Substitutions in a minibinder against a Frondihabitans TetR-type protein

The target is an HTH tetR-type domain-containing protein from unclassified Frondihabitans.

Target sequence: MGTSAEPSGAIDLAIRSAVLDAAIVVVEREGTPAVTTREIAAAAGVDDATVVDAFASTDELLVEAALDACSRDLSTFEIEASDTPPLSAFAHHYAKRRLFYRALRIGAMAQKIDARMGPFIVSRVESRIRFFFGTRLGEAQITREARRITTEATHITNSWIVDETWDGNPDDLYRALNALLMENVTSIRPSSLS

Starting binder sequence: MSVEDAIDKIVKIAKKFADDDEDKEEFKSSLSSLVYNDADRELLKALLKKFESSGGDEEKAYNNLRAYIFLNAPDKEAKKLLKLLRR

Computed backbone of the complex, before any changes:
Amino acid sequence: MGTSAEPSGAIDLAIRSAVLDAAIVVVEREGTPAVTTREIAAAAGVDDATVVDAFASTDELLVEAALDACSRDLSTFEIEASDTPPLSAFAHHYAKRRLFYRALRIGAMAQKIDARMGPFIVSRVESRIRFFFGTRLGEAQITREARRITTEATHITNSWIVDETWDGNPDDLYRALNALLMENVTSIRPSSLS
Amino acid sequence: MSVEDAIDKIVKIAKKFADDDEDKEEFKSSLSSLVYNDADRELLKALLKKFESSGGDEEKAYNNLRAYIFLNAPDKEAKKLLKLLRR
């Protein structure tokens, strides 16, 4: 009679974080999303089986790495007395990870990244619109405005990631985002409900 | 021009704080804290140009200021600045 194996459905959070960070490093080094769980596991200092058991696919692992890094970078910039503006934090994250995101701008992977990052950004923009305009905007308008802002920001950012005519300067992304989004945000107006 | 000079011009055009010097100085200080590097300075100058081009339209000027804060102020600083704008 063999010993029954404990189901290992949960990965330790610290190990999961190390695996996601290692995935970013491996992708940046290789310049391609076509990396192996073995390479990622080695970089994280864990068994390959730990990685294989925790993630449905390498593609899903890379998507989760992007989401985790973006969430942590934006959160980190607001923790101490050192405040980073939201747009600057956004631009800094993409500039720091430009090689990672550029490697992921291939075919189906680009679509997976956009499909998962889009709602994440929309949700944050919706929250900020509610913070600035209160409940006087209807929820449908909040979502519509947040989607418009996210679409414009994502378009510029993805173009900057891959376009060699931008010299890779994070300040260029920051300025381009600010110029476009100033117009989008100034156009947000509550309906007249007297 | 200095950051302080640009902010002084923005506040003057906005006219929001004409009656309360303490609120005016707190607003200037909070807005100044958003400017850390050369890129931030360039964005502040861009905001000032939008203010100068508003042609004295106070609502347009305030909308630009609010959009600047929306994009460039952390949540904590945005709370302070919005309170001061609303009195």

All structures and binding outcomes here are computational predictions, untested by experiment.

Design 1 introduces Glu59Ser, Leu71Phe and Lys79Tyr into the starting binder, the initial parent. Predicted affinity decreases sharply, and no reliable complex emerges. In the parent, Leu71 on helix 4 lies against target Leu87, Leu181 and Met182 and makes a backbone hydrogen bond with Leu87. Binder Lys79 touches target Phe131, while binder Glu59 has no stable partner. A rigid ring may crowd the site around position 71, although the changes cannot be separated. The parent is retained.

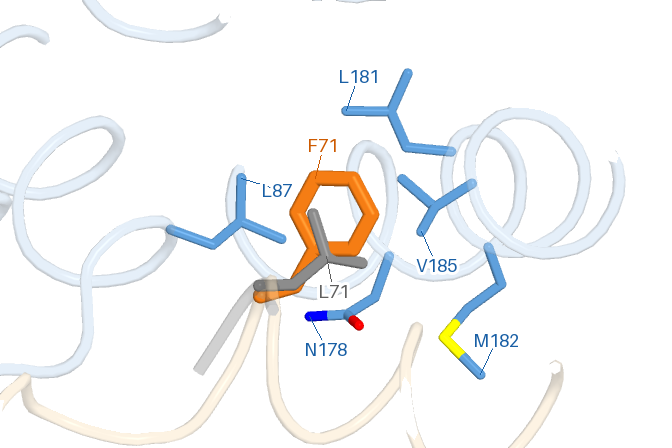
Leu71Phe near target Leu87, Leu181 and Met182, with the old side chain gray, the new one orange and target residues blue. In every panel, a dashed line is a polar contact in that particular model; the discussion ignores those that don't recur across predictions.

Design 2, with Leu47Ile, Leu71Arg and Asp75Asn, is predicted to bind far more weakly and is discarded. Its placement on the target is uncertain. Binder Arg71 would bring a charge among nonpolar side chains, and neutralizing binder Asp75 removes its salt bridge to target Arg128. Binder Leu47 only grazes target Met182, so burying the arginine seems a likelier cost than the conservative change at 47.

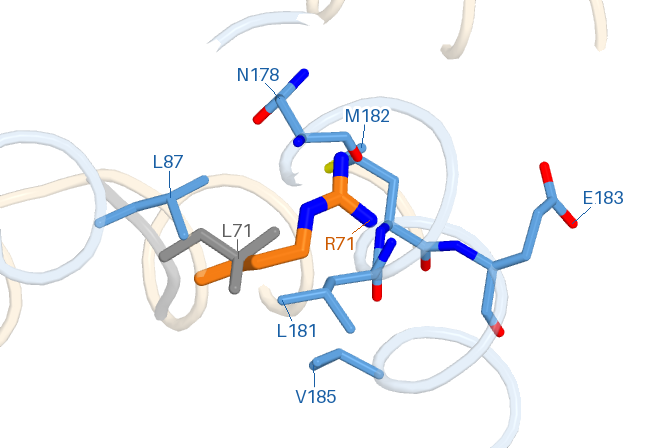
Leu71Arg, superposed on the parent's pose, near target Leu87, Leu181 and Met182.

Design 3 combines Lys50Arg, Pro74Asp and Leu82Arg, which together are expected to hurt considerably. Binder Lys50 packs against target Met182 and pairs with Glu183, whereas the arginine loses that salt bridge and scarcely reaches the surface. Binder Asp74 keeps the proline's contacts with the target loop from Asp83 to Pro85, but places one acid near another. Binder Arg82 retains target Phe131 and loses Phe132. New contacts form with target Phe131, Phe132 and Thr186, but binder Ala39 and Asp40 let go of target Tyr174, suggesting a shifted binder. The parent stays.

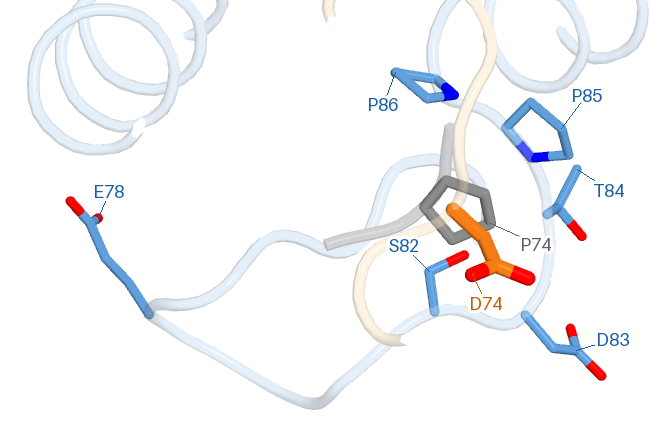
Pro74Asp beside target Asp83, Thr84 and Pro85.

In design 4, Asn63Asp, Asn72Glu and Asp75Trp are predicted to impair binding severely, leaving no dependable pose. Binder Asn72 hydrogen-bonds to target Tyr174 and Asn178, and glutamate lacks its amide donor. Tryptophan at binder position 75 replaces the salt bridge to target Arg128 with considerable bulk. Binder Asn63 has only marginal contact with target Thr186 and Arg189. None of these changes is kept.

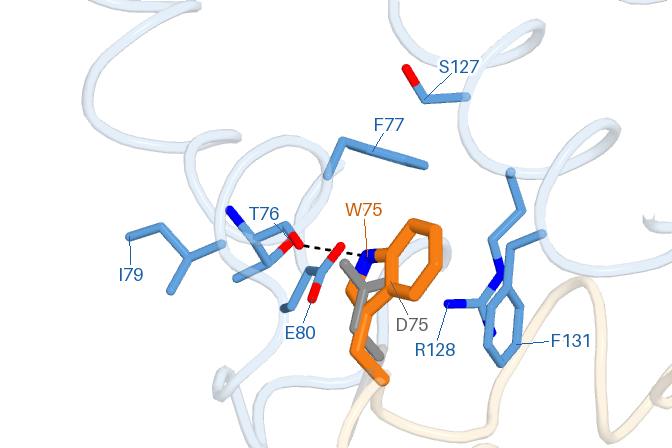
Asp75Trp near target Phe77, Arg128 and Phe131.

Design 5 carries Leu71Ala, Ala73Leu and Lys76Gly. A large drop in affinity is predicted, with no credible binding mode, so the parent stands. Alanine shortens the binder's reach toward target Leu87 and Met182. Binder Ala73 sits in a loop whose backbone hydrogen-bonds to target Arg128, and leucine may not fit there. Binder Lys76 hardly meets the target, but glycine could loosen the start of helix 5.

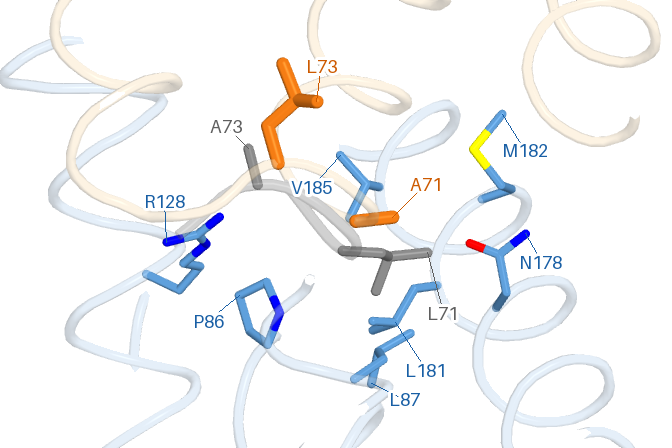
Leu71Ala and Ala73Leu with target Leu87, Arg128, Leu181 and Met182.

Design 6 changes helix 4 with Asn63Arg, Asn64Leu and Asn72Gln, and is predicted to bind more tightly. The asparagines at binder positions 63 and 64 only brush the target. Arg63 now hydrogen-bonds to the backbone of target Thr186, despite the like charge of target Arg189 nearby, and binder Leu64 packs against the same threonine. Binder Gln72 preserves the hydrogen bonds to target Tyr174 and Asn178 while also resting on the tyrosine. Binder Tyr36 gains contact with target Pro85. The benefit may come from extending the interface while keeping its polar anchors. This design becomes the parent.

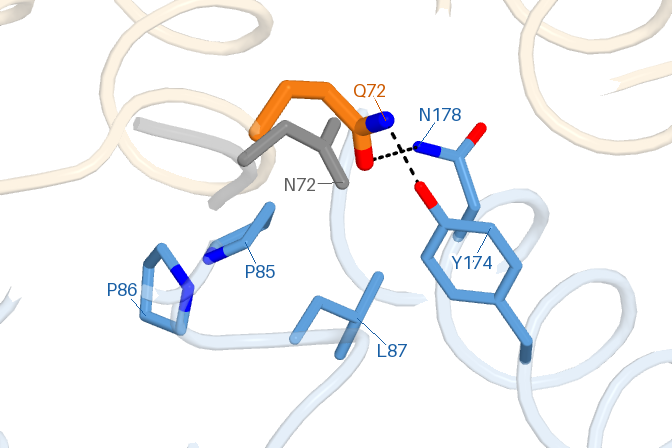
Asn72Gln beside target Tyr174 and Asn178.

Design 7 makes the changes Leu64Met, Gln72Asn and Arg87Tyr, leaving predicted affinity essentially unchanged. Binder Met64 meets target Thr186 as leucine does. Binder Asn72 keeps its hydrogen bonds but gives up packing on target Tyr174, and binder position 87 goes from grazing target Arg136 to having no lasting contact. Elsewhere, binder Leu71 gains target Val185 and binder Tyr36 loses target Pro85. Either amide appears adequate at 72. Design 6 remains the parent.

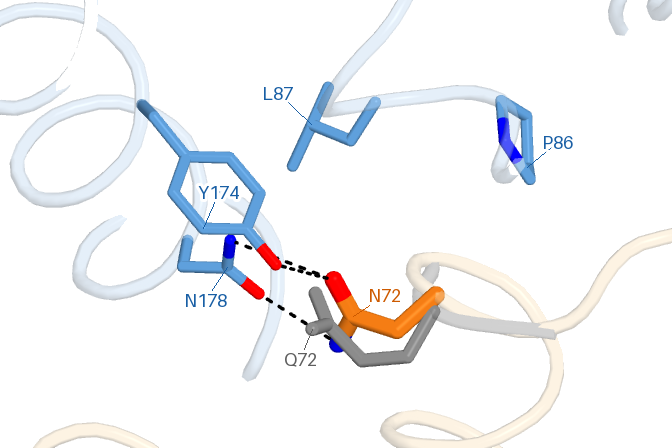
Gln72Asn beside target Tyr174 and Asn178.

For design 8, Leu71Ala, Asp75Leu and Lys79Arg are expected to enhance affinity. Binder Ala71 touches only target Leu181, giving up Met182 and Leu87, including the backbone hydrogen bond, while binder Phe70 now also reaches Leu181. Binder Leu75 trades contact with target Phe77 and the Arg128 salt bridge for nonpolar packing on Phe131, a ring that binder Arg79 meets as the lysine did. Binder Gln72 no longer packs on target Tyr174. Closer hydrophobic fit may outweigh the lost polar bonds, though no single change can be credited. Since design 5 also contains Ala71, its loss probably reflects the accompanying changes or the different parent. Design 8 is the new parent.

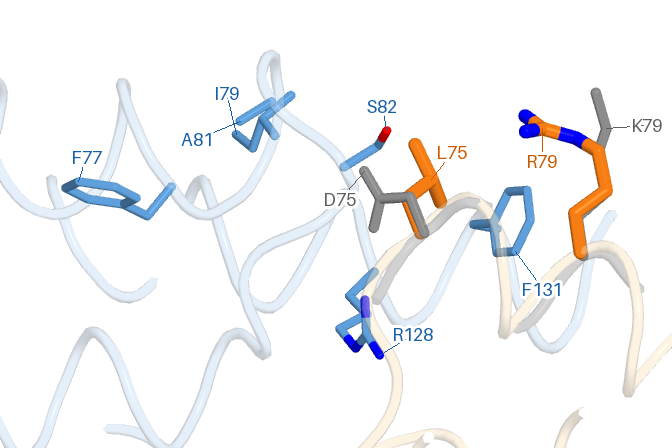
Asp75Leu and Lys79Arg near target Phe77, Arg128 and Phe131.

Design 9 introduces Ser32Lys, Leu43His and Phe70Val. Predicted affinity falls steeply, and the binder finds no convincing position. Binder Phe70 lies among target Arg128, Ile129, Phe132, Leu181 and Val185, a space that valine probably cannot fill. Histidine also puts a polar ring where binder Leu43, on helix 3, fits against target Tyr174, Arg175 and Asn178. Binder Ser32 has no consistent target contact. The parent is unchanged.

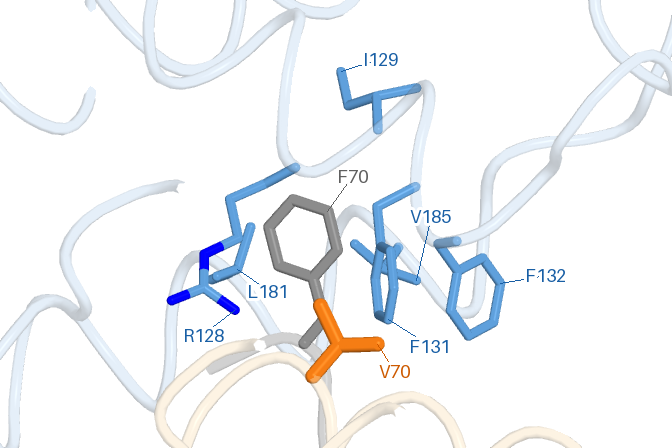
Phe70Val among target Arg128, Ile129, Phe132, Leu181 and Val185.

Ala39Trp, Lys50Leu and Ala71Tyr, in design 10, are expected to reduce affinity greatly and are dropped. No trustworthy complex is obtained. Binder Ala39 sits against target Asp171 and Tyr174, and binder Ala71 against target Leu181, so large rings at either site could hold the surfaces apart. Binder Lys50 only skims target Met182 in this parent.

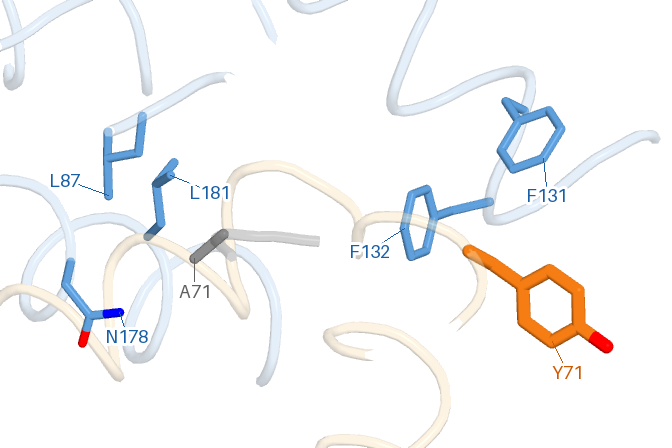
Ala71Tyr, overlaid on the parent's pose, near target Leu87, Asn178 and Leu181.

Design 11, bearing Lys24Ala, Ala39Val and Ile69Gly, is predicted to bind much more weakly, without a well-defined pose. Glycine removes the packing of binder Ile69 on target Phe132 and may destabilize the backbone that hydrogen-bonds to target Arg128. Branched valine could be too wide beside target Asp171 and Tyr174, while binder Lys24 has no steady role at the interface. The parent is kept.

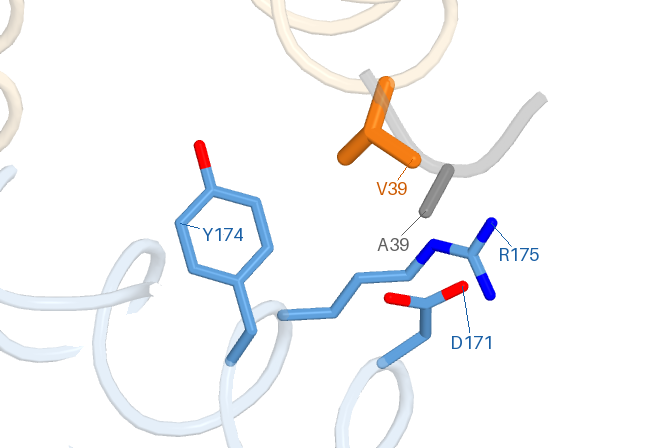
Ala39Val beside target Asp171, Tyr174 and Arg175.

In design 12, Asp40Glu, Ile69Gly and Phe70Val are predicted to impair binding heavily and are not adopted. The model cannot dock the binder with confidence. Shrinking binder residues 69 and 70 together strips away much of the nonpolar surface facing target Phe132. The longer glutamate may also disturb the hydrogen bond from binder Asp40 to target Tyr174.

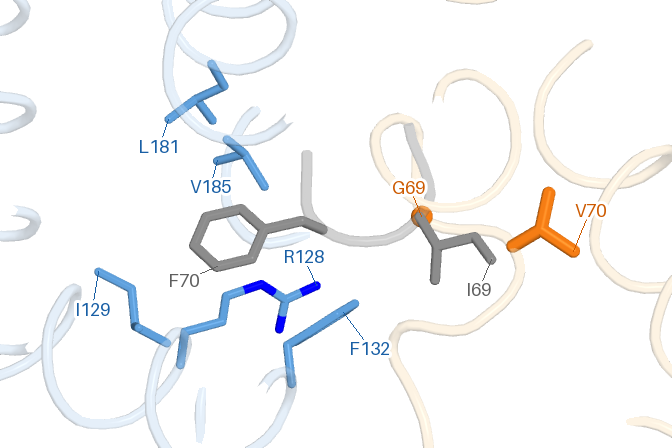
Phe70Val and Ile69Gly, placed on the parent's pose, near target Arg128, Ile129 and Phe132.

Design 13 combines Glu42Tyr, Phe70Ser and Leu82Phe. The set is expected to hurt badly, and the bound arrangement is unresolved. Small, polar serine would leave the hydrophobic site of binder Phe70 largely empty, and tyrosine cannot reproduce the salt bridge from binder Glu42 to target Arg175. Binder Leu82 already meets target Phe131 and Phe132, and whether a ring fits there is unclear. Design 8 continues as parent.

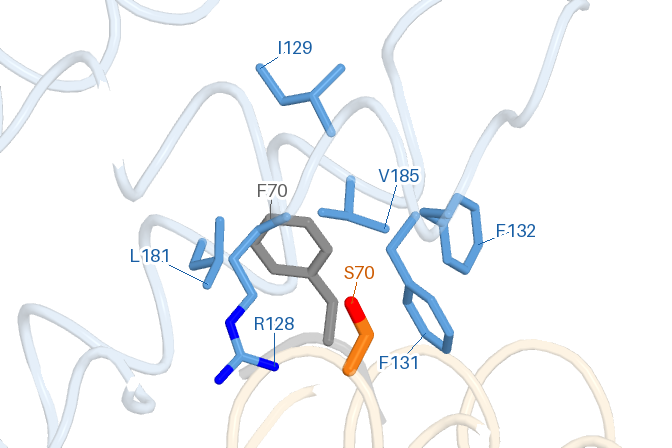
Phe70Ser among target Ile129, Phe132, Leu181 and Val185.

With Leu64Val, Tyr68Arg and Pro74Leu in design 14, predicted affinity decreases markedly and no reliable pose remains. Arginine replaces the ring of binder Tyr68, which covers target Met182, with a charged group. Binder Pro74 rests along target Ser82 to Pro85, and its rigidity may shape the turn between helices 4 and 5. Binder Leu64 makes little contact in this parent, although valine is less suited to a helix. These changes are rejected.

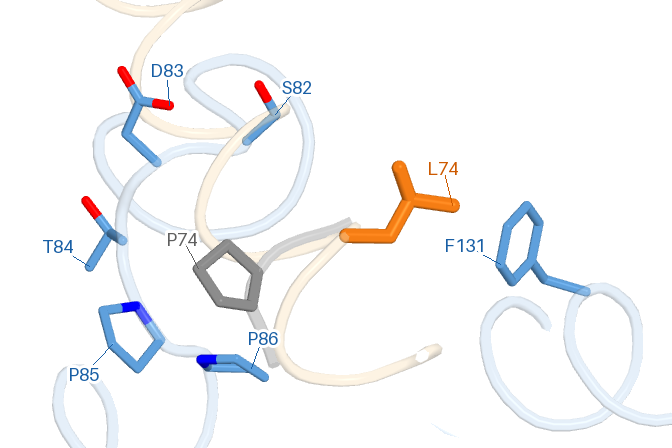
Pro74Leu, superposed on the parent's pose, beside target Ser82, Asp83, Thr84 and Pro85.

Design 15 carries Ile69Gln, Ala71Phe and Lys76Ser, and is expected to lose much of the parent's affinity. Its pose is uncertain. Glutamine offers target Phe132 a more polar partner than binder Ile69, and phenylalanine again puts a ring at position 71, next to target Leu181. Binder Lys76 is only in glancing contact with target Ser82. The parent is retained.

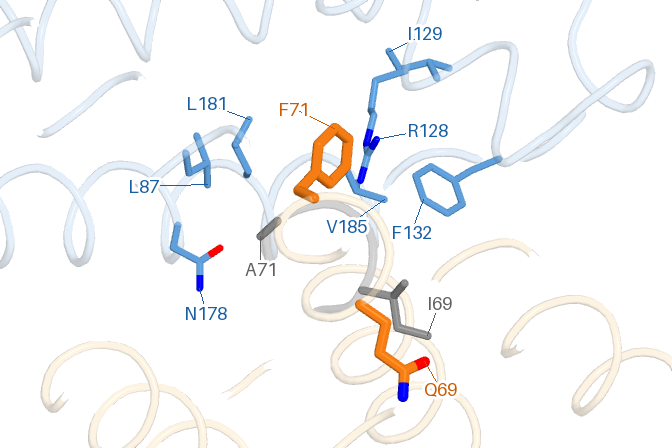
Ala71Phe and Ile69Gln near target Leu87, Arg128, Phe132 and Leu181.

Design 8 is the best overall and is predicted, with a confidently modelled interface, to bind more tightly than the starting binder. It carries Asn63Arg, Asn64Leu, Leu71Ala, Asn72Gln, Asp75Leu and Lys79Arg.

Final binder sequence: MSVEDAIDKIVKIAKKFADDDEDKEEFKSSLSSLVYNDADRELLKALLKKFESSGGDEEKAYRLLRAYIFAQAPLKEARKLLKLLRR

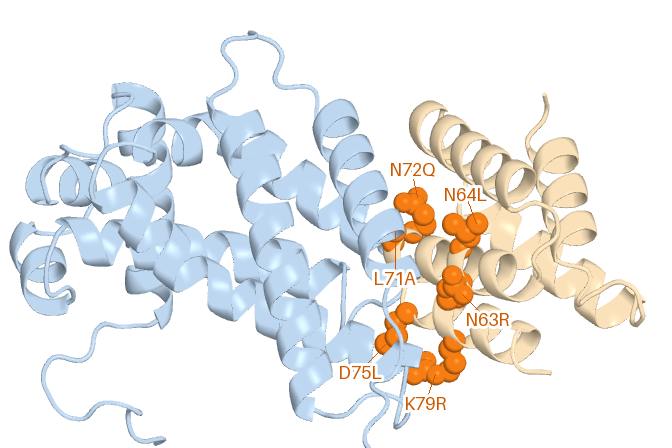
The final complex, with the target pale blue, the binder pale orange and side chains that differ from the start as orange spheres.

The predictions favor hydrophobic coverage of target Ile129, Phe131, Phe132, Leu181, Met182 and Val185. On the binder, this means a large aromatic at 70, Tyr68 and Ile69 beside it, and leucines at 75 and 82, with Pro74 against the target loop. Favored polar anchors are an amide at binder position 72 for target Tyr174 and Asn178, binder Asp40 and Glu42 for target Tyr174 and Arg175, and binder Arg63 for the backbone of target Thr186. Target Arg128 is held by the backbone of binder residues 69, 70 and 73, and its salt bridge appears dispensable.

Because every change is made in combination, individual preferences remain inferences. The predictions favor keeping binder positions 39 and 73 small, 43 aliphatic, and 71 as alanine or leucine. They argue against rings or arginine at 71, smaller or polar residues at 69 and 70, and replacing the proline at 74.